The target was a bacterial acyl-CoA thioesterase of the YbgC/FadM family.

Target sequence: MQIRVYYEDTDTGGIVYHSNYLNFCERARSETFFQKGLSPDMPTGGFVVKKIIANYLKPAKLGDLLDVKSSLKQIKAASFILIQSVYKDDIKLFEAEIILAYINREGHPQKIEDELKEIIVSLFDG

Starting nanobody (both chains numbered sequentially, with no antibody scheme): EVQLVESGGGLVQAGGSLRLSCAASGRTSSLYLMGWFRQAPGKERTFVARIRWDDGSTYYADSVKGRFTISRDNAKNTVYLQMNSLKPEDTAIYYCAALDRSRVVIGTLYWGQGTQVTVSS

This is the structural model for those sequences.
């Protein structure tokens, strides 16, 4: 997924503000669900970000054209783990491990059943 | 909650044009993506086009590139699908879809009820 860096994405020095890498990753996840016509918010519950482990490798700058790549690392009983990376010209600038917990309407963890596992694989493993 | 109402469907001859509209109402302040899907008889619903609410960027399925144009009216919370050079293969129920941006859940996908487009040869 490609993203152009605009002024609103940067600090006063024209470098992408660190939290905006996470926004870029979220935009990529949402785009993936939308284009498949799938709702991440299901009648039985939804996914929330539980944990992020982020590495800021090199800065992105105003006007850069970035590519956000998402790959499935693991599906657990009540969560799945993505590796999301931000590139410029095949150079990795940012990488995060993102843990998405599956919760019910009451906010408690719930099991990812086999049908939902197949959906997650179809969205992110490829 | 978001409600989506499509309009503009109908019968048109091959090579003709139609313009679909989708008006969003309700809690629209968190809308993030809006777009169109279609479902031909006996087939799965497939993606057609979307527009991003924040920067206005567009994206199209390959089957409609160069023929269809998605656009929005900021003041009316409305998206449009201009469909040109229509083919019989474009015959389907067209559904408007909108994705909101939730801080607790990744997002809620809302659907309209659909509008029929029929392209005759």
């Amino acid at each position: 997924m490609q993203i152009r860096v605009y002024y609103e994405d940067t600090d006063t020095g024209g470098i992408v503000y660190h939290s905006n890498y996470l926004n870029f990753c979220e935009r990529a996840r949402s785009e993936t669900f939308f284009q498949k016509g799938l709702s991440p918010d299901m009648p039985t519950g939804g996914f929330v970000v539980k944990k992020i482990i982020a590495n800021y490798l090199k800065p992105a700058k105003l006007g850069d054209l970035l590519d956000v790549k998402s790959s499935l690392k693991q599906i657990k009983a009540a969560s799945f783990i993505l590796i999301q990376s931000v590139y410029k010209d095949d150079i990795k600038l940012f990488e995060a491990e993102i843990i998405l917990a599956y919760i019910n309407r009451e906010g408690h963890p719930q099991k990812i059943e086999d049908e939902l596992k197949e959906i997650i694989v179809s969205l992110f493993d490829g | 909650e978001v409600q989506l109402v499509e309009s503009g469907g109908g019968l048109v001859q091959a090579g003709g044009s139609l313009r679909l509209s989708c008006a969003a109402s309700g809690r629209t302040s968190s809308l993030y993506l809006m777009g169109w899907f279609r479902q031909a008889p006996g087939k799965e619903r497939t993606f057609v086009a979307r527009i991003r609410w924040d920067d206005g960027s567009t994206y199209y399925a390959d089957s409609v590139k160069g023929r269809f144009t998605i656009s929005r009216d900021n003041a009316k919370n409305t998206v449009y699908l201009q469909m040109n050079s229509l083919k019989p293969e474009d015959t389907a129920i067209y559904y408007c879809a909108a994705l909101d941006r939730s801080r607790v859940v990744i997002g809620t996908l809302y659907w309209g009820q659909g509008t029929q487009v029929t392209v005759s040869s």

All structures and binding outcomes here were predicted by computation, and none was measured.

The first candidate carried I106F in CDR3, a probable improvement in binding. Ile106 had rested against the target's Pro40, Phe47 and Leu100. Phe106 kept the first two and added Arg29, Ser30 and Phe33, so the ring may have fitted this patch better than branched isoleucine. Binder Arg101 also gained a salt bridge to target Glu8. This became the reference, the design to beat.

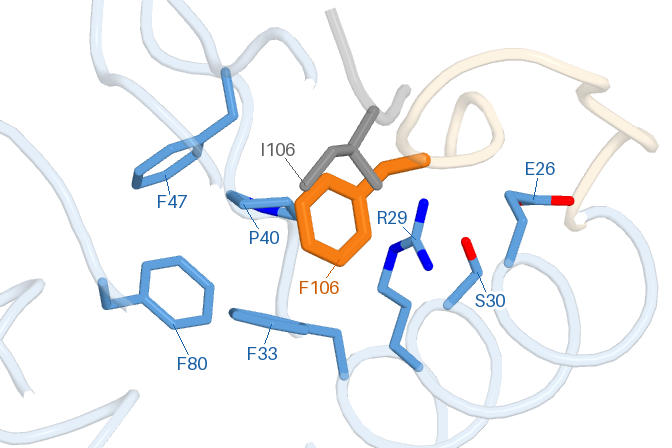
I106F near target Arg29, Phe33, Pro40 and Phe47, with the old side chain gray, the new one orange and target residues blue. Only one of the repeated predictions is pictured each time, with dashes for its possible hydrogen bonds; the text counts only contacts that most of the models share.

S102T with F106P, both in CDR3, was predicted to reduce affinity. No reliable complex emerged, and the pair was dropped. Ser102 had only grazed target Glu26, making position 106 the likelier cause: proline removes the ring and constrains the backbone.

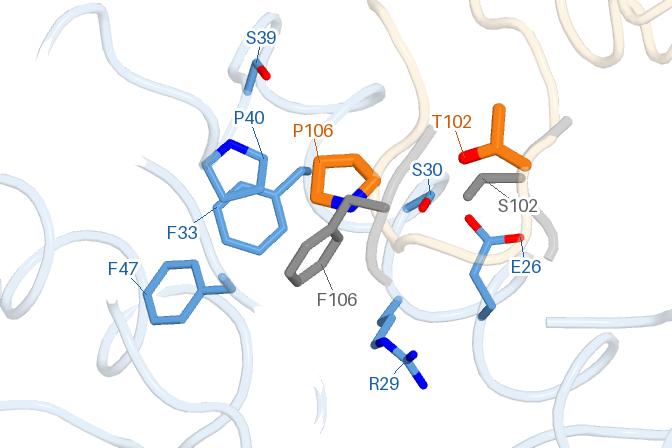
F106P and S102T laid onto the earlier pose, near target Glu26, Phe33, Pro40 and Phe47.

With R50G in CDR2 and F106N applied, binding was expected to weaken. The changes removed Arg50's salt bridge to target Glu31 and its packing on Phe34, and replaced a well-packed ring with a small polar amide. Either could explain why the binding position became uncertain. Neither was kept.

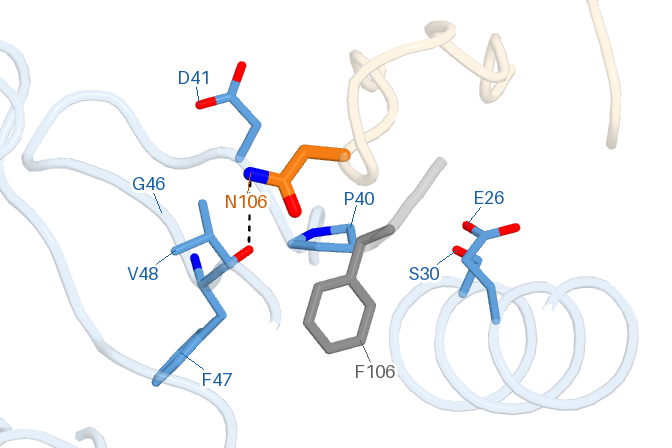
F106N near target Pro40, Gly46 and Phe47.

On the prediction, Y59F in CDR2 with V105N in CDR3 made binding no different. Phe59 lay against target Gln35 as tyrosine had, suggesting the hydroxyl was dispensable. Asn105 gave up packing on target Phe47 but hydrogen-bonded to the Val49 backbone, apparently an even trade. The reference stayed.

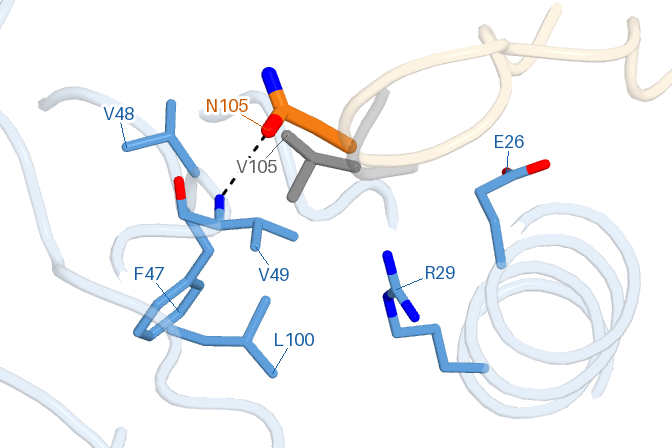
V105N near target Arg29, Phe47, Val48 and Val49.

The variant with D55E in CDR2 and A97I at the base of CDR3 was greatly impaired in modelled binding, and was discarded. Asp55 had only brushed target Tyr6, whereas Ala97 sat against Phe34. Isoleucine may have crowded that ring, but without a trustworthy complex the two changes could not be told apart.

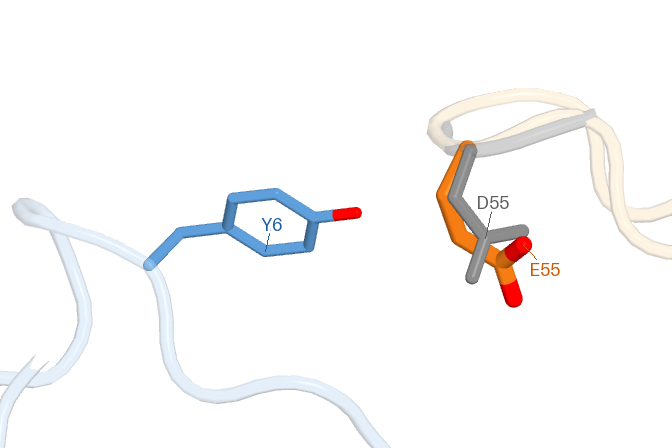
D55E laid onto the earlier pose, beside target Tyr6.

R50G with S102R was a probable severe impairment. Again the grip of Arg50 on target Glu31 and Phe34 was removed, and again no convincing arrangement formed. An arginine at 102, near target Glu26, did not compensate. The repeat pointed toward Arg50 without isolating it, and the pair was rejected.

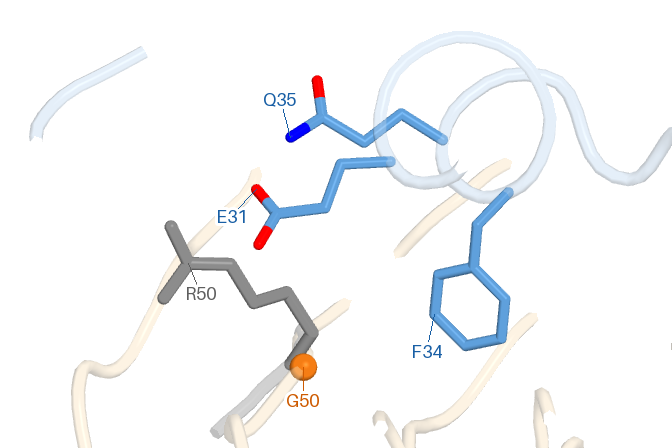
R50G near target Glu31, Phe34 and Gln35.

Y59L with F106L was computed to be affinity-neutral. Leu59 still met target Gln35, while Leu106 kept only Pro40 of the ring's partners. Neighbors may have made up the difference, since binder Leu99 reached Pro40 and Thr108 hydrogen-bonded to target Asp41. The reference kept Tyr59 and Phe106.

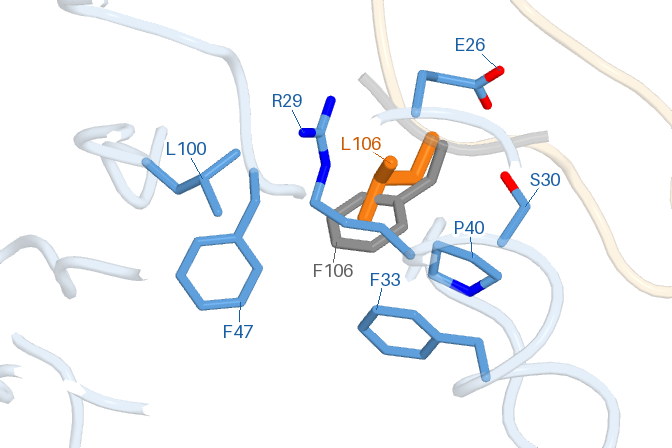
F106L near target Phe33, Pro40 and Phe47.

With V105Y, predicted binding persisted about unchanged. Tyr105 held on to target Val48 but lost valine's packing on Phe47 and backbone hydrogen bond to Arg29, and the nanobody shifted. Position 105 seemed tolerant of quite different side chains, but the change was not adopted.

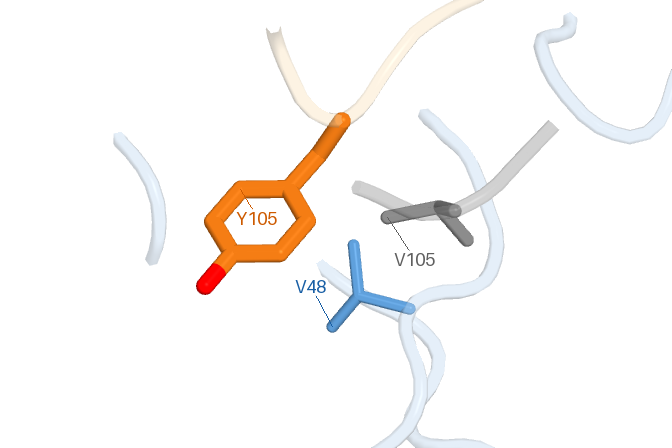
V105Y beside target Val48, with the old binder laid onto the new pose.

D55H and S57D in CDR2, with G107R and T108S in CDR3, were predicted to make binding much stronger. His55 packed on target Tyr6 and hydrogen-bonded to Glu8, a plausibly better partner for that acid than aspartate. Asp57 hydrogen-bonded to Tyr6, where serine had made no lasting contact. Arg107 replaced glycine's backbone bonds to target Glu26 and Ser30 with a salt bridge and a hydrogen bond, also packing on Pro40 and bonding through its backbone to Ser39. Ser108 only skimmed Ser39. The nanobody repositioned, and no single change could be credited. All four entered the reference.

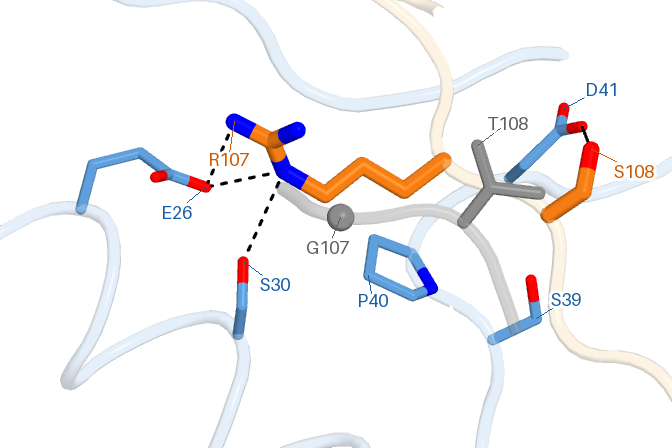
G107R and T108S near target Glu26, Ser30, Ser39 and Pro40.

The variant with Y32M in CDR1 and R103G in CDR3 showed improved binding in the model. Direct contacts did not explain it: Met32 lost tyrosine's packing on target Arg27, and position 103 had no stable partner before or after. The benefit may have been indirect, as binder Arg52 regained a salt bridge to target Glu31 and Arg101 no longer sat near the like-charged Arg27. Both changes were carried forward.

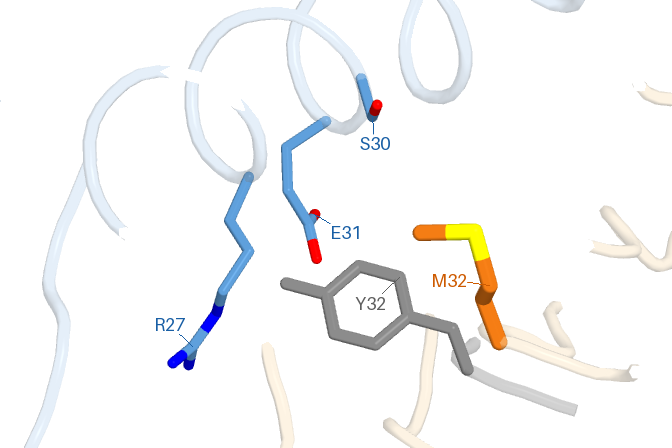
Y32M near target Arg27, Ser30 and Glu31.

L109D in CDR3 was a probable major impairment. Leu109 had covered target Phe34, Gly37, Leu38 and Ser39, and with aspartate the complex could not be placed reliably. Burying a charge against this largely nonpolar surface was likely costly, so leucine stayed.

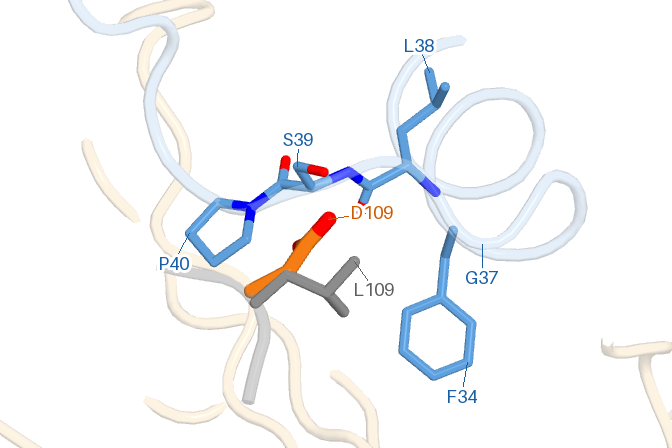
L109D near target Phe34, Gly37, Leu38 and Ser39.

L33F in CDR1, together with R50V, D57N and L109I, was predicted to reduce affinity sharply. Phe33 added contact with target Ser30, but Val50 could not form the salt bridge to Glu31, and binder Arg52 lost its own. Asn57 lost the hydrogen bond to target Tyr6, and Ile109 no longer reached Leu38. The polar losses were a plausible cause, though none was isolated. The set was rejected.

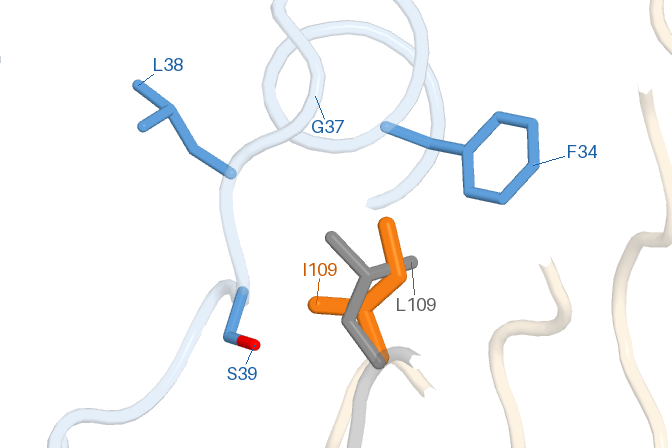
L109I near target Phe34, Gly37, Leu38 and Ser39.

With R107L, binding was expected to hold steady. Leucine gave up the salt bridges that arginine by then made to target Glu26 and Asp41, and the hydrogen bond to Ser30, yet kept the Pro40 packing and a backbone bond to Asp41. The charge therefore seemed to matter less than the side chain's nonpolar body. Arg107 remained.

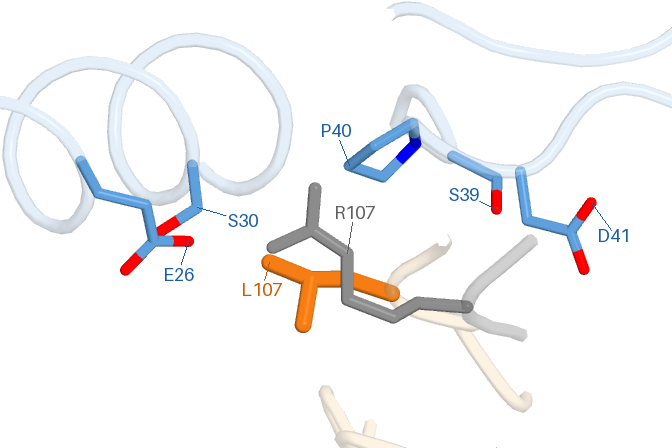
R107L near target Glu26, Pro40 and Asp41.

A98L in CDR3 made predicted binding much weaker. Both side chains made only glancing contact with target Phe34, so their contacts did not explain it. Binder Arg52 lost its salt bridge to target Glu31, perhaps because added bulk at the loop's base displaced neighbors. Alanine was retained.

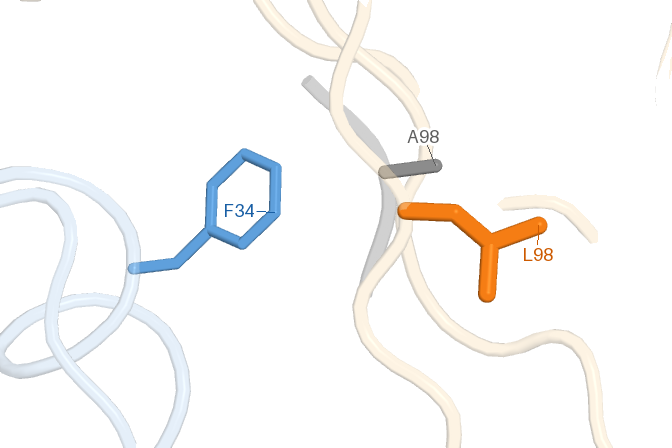
A98L beside target Phe34.

The G35A variant, at the end of CDR1, was heavily impaired in computed binding and gave no dependable complex. Gly35 lay just within reach of target Phe34. Even one methyl group may have taken space that ring needed, or disturbed the nanobody's own packing. Glycine stayed.

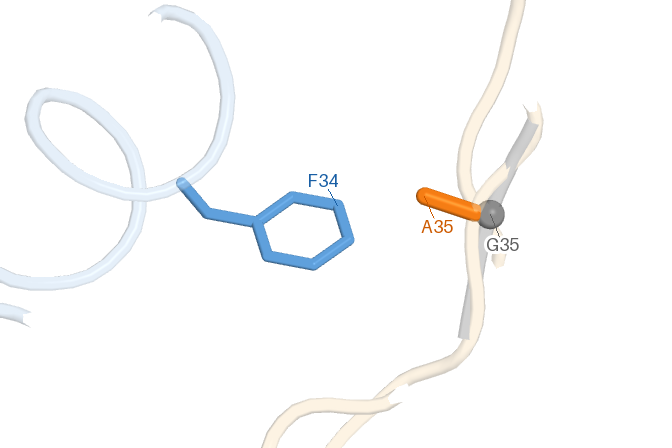
G35A laid onto the earlier pose, beside target Phe34.

F106W was a probable improvement. In the repositioned complex, Phe106 had been lying on target Gly45, Gly46 and Arg105. Tryptophan kept these and added Asp41 and Ile103. Glycines leave backbone exposed, which plausibly suited a broader flat ring. This candidate became the reference.

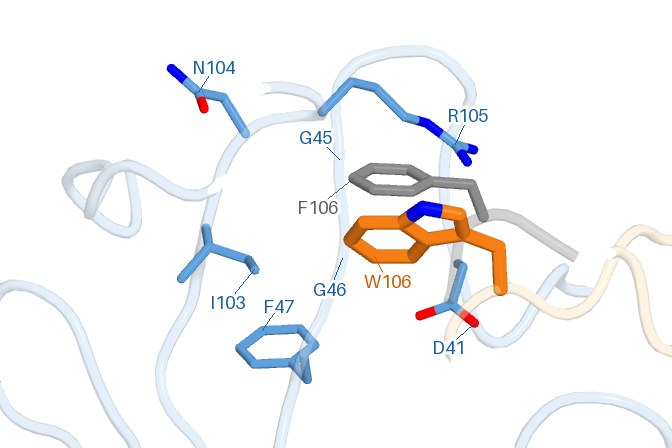
F106W near target Asp41, Gly45, Gly46, Ile103 and Arg105.

The reversions H55D and R107G were predicted to reduce affinity greatly. Asp55 lost the hydrogen bond to target Glu8, and neighboring Asp57 let go of Tyr6. Gly107 kept only a backbone bond to target Asp41, losing even the Pro40 packing that leucine had preserved. At least one of the two side chains evidently mattered, and both were retained.

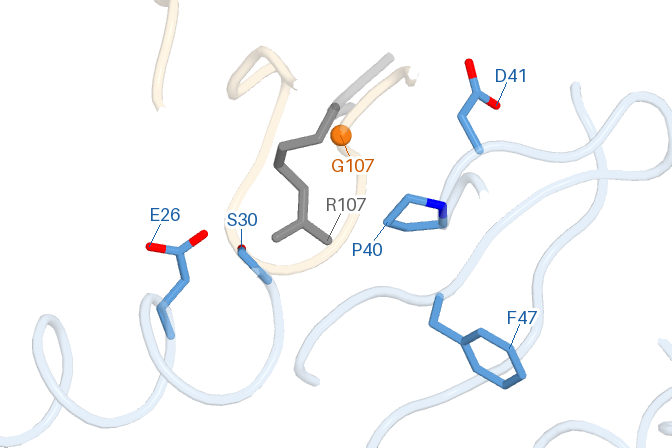
R107G near target Glu26, Ser30, Pro40 and Asp41.

The best design overall was the F106W candidate, with a confidently modelled interface and far stronger predicted binding than the start. Relative to that start, it carried Y32M, D55H, S57D, R103G, I106W, G107R and T108S.

Final sequence: EVQLVESGGGLVQAGGSLRLSCAASGRTSSLMLMGWFRQAPGKERTFVARIRWDHGDTYYADSVKGRFTISRDNAKNTVYLQMNSLKPEDTAIYYCAALDRSGVVWRSLYWGQGTQVTVSS

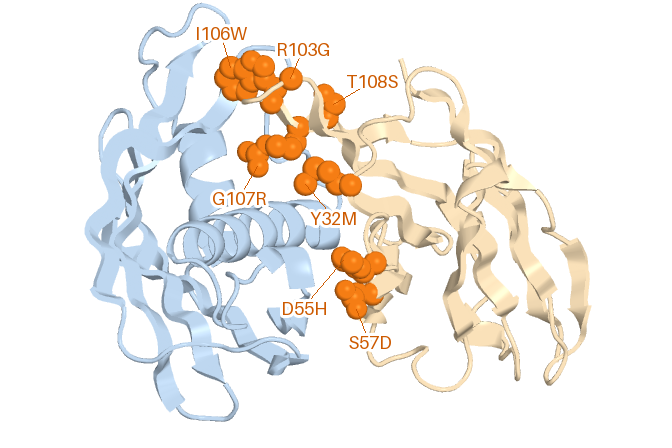
The whole final complex, with the target pale blue, the binder pale orange and side chains that differ from the start as orange spheres.

The predictions favored a close, mostly nonpolar enclosure of target Phe34, formed by binder Leu33, Phe37, Phe47, Ala97, Leu99 and Leu109. Single changes argued for keeping positions 35 and 98 small and for avoiding an acid at 109. Bulk at 97 was also suspect. In CDR3, tryptophan at 106 was preferred over target Gly45 and Gly46, while proline and asparagine appeared only in poorer candidates. Position 107 seemed to need a side chain long enough to lie on target Pro40, whether arginine or leucine.

On the polar side, the predictions favored Arg50 and Arg52 facing target Glu31, and His55 and Asp57 against target Glu8 and Tyr6, although none of these was changed alone. Every candidate that removed Arg50 fared worse. Positions 59 and 105 tolerated replacement without gain. The favored binder thus left room for Phe34, covered the neighboring loop with broad side chains and kept its polar partners for Glu31, Glu8 and Tyr6.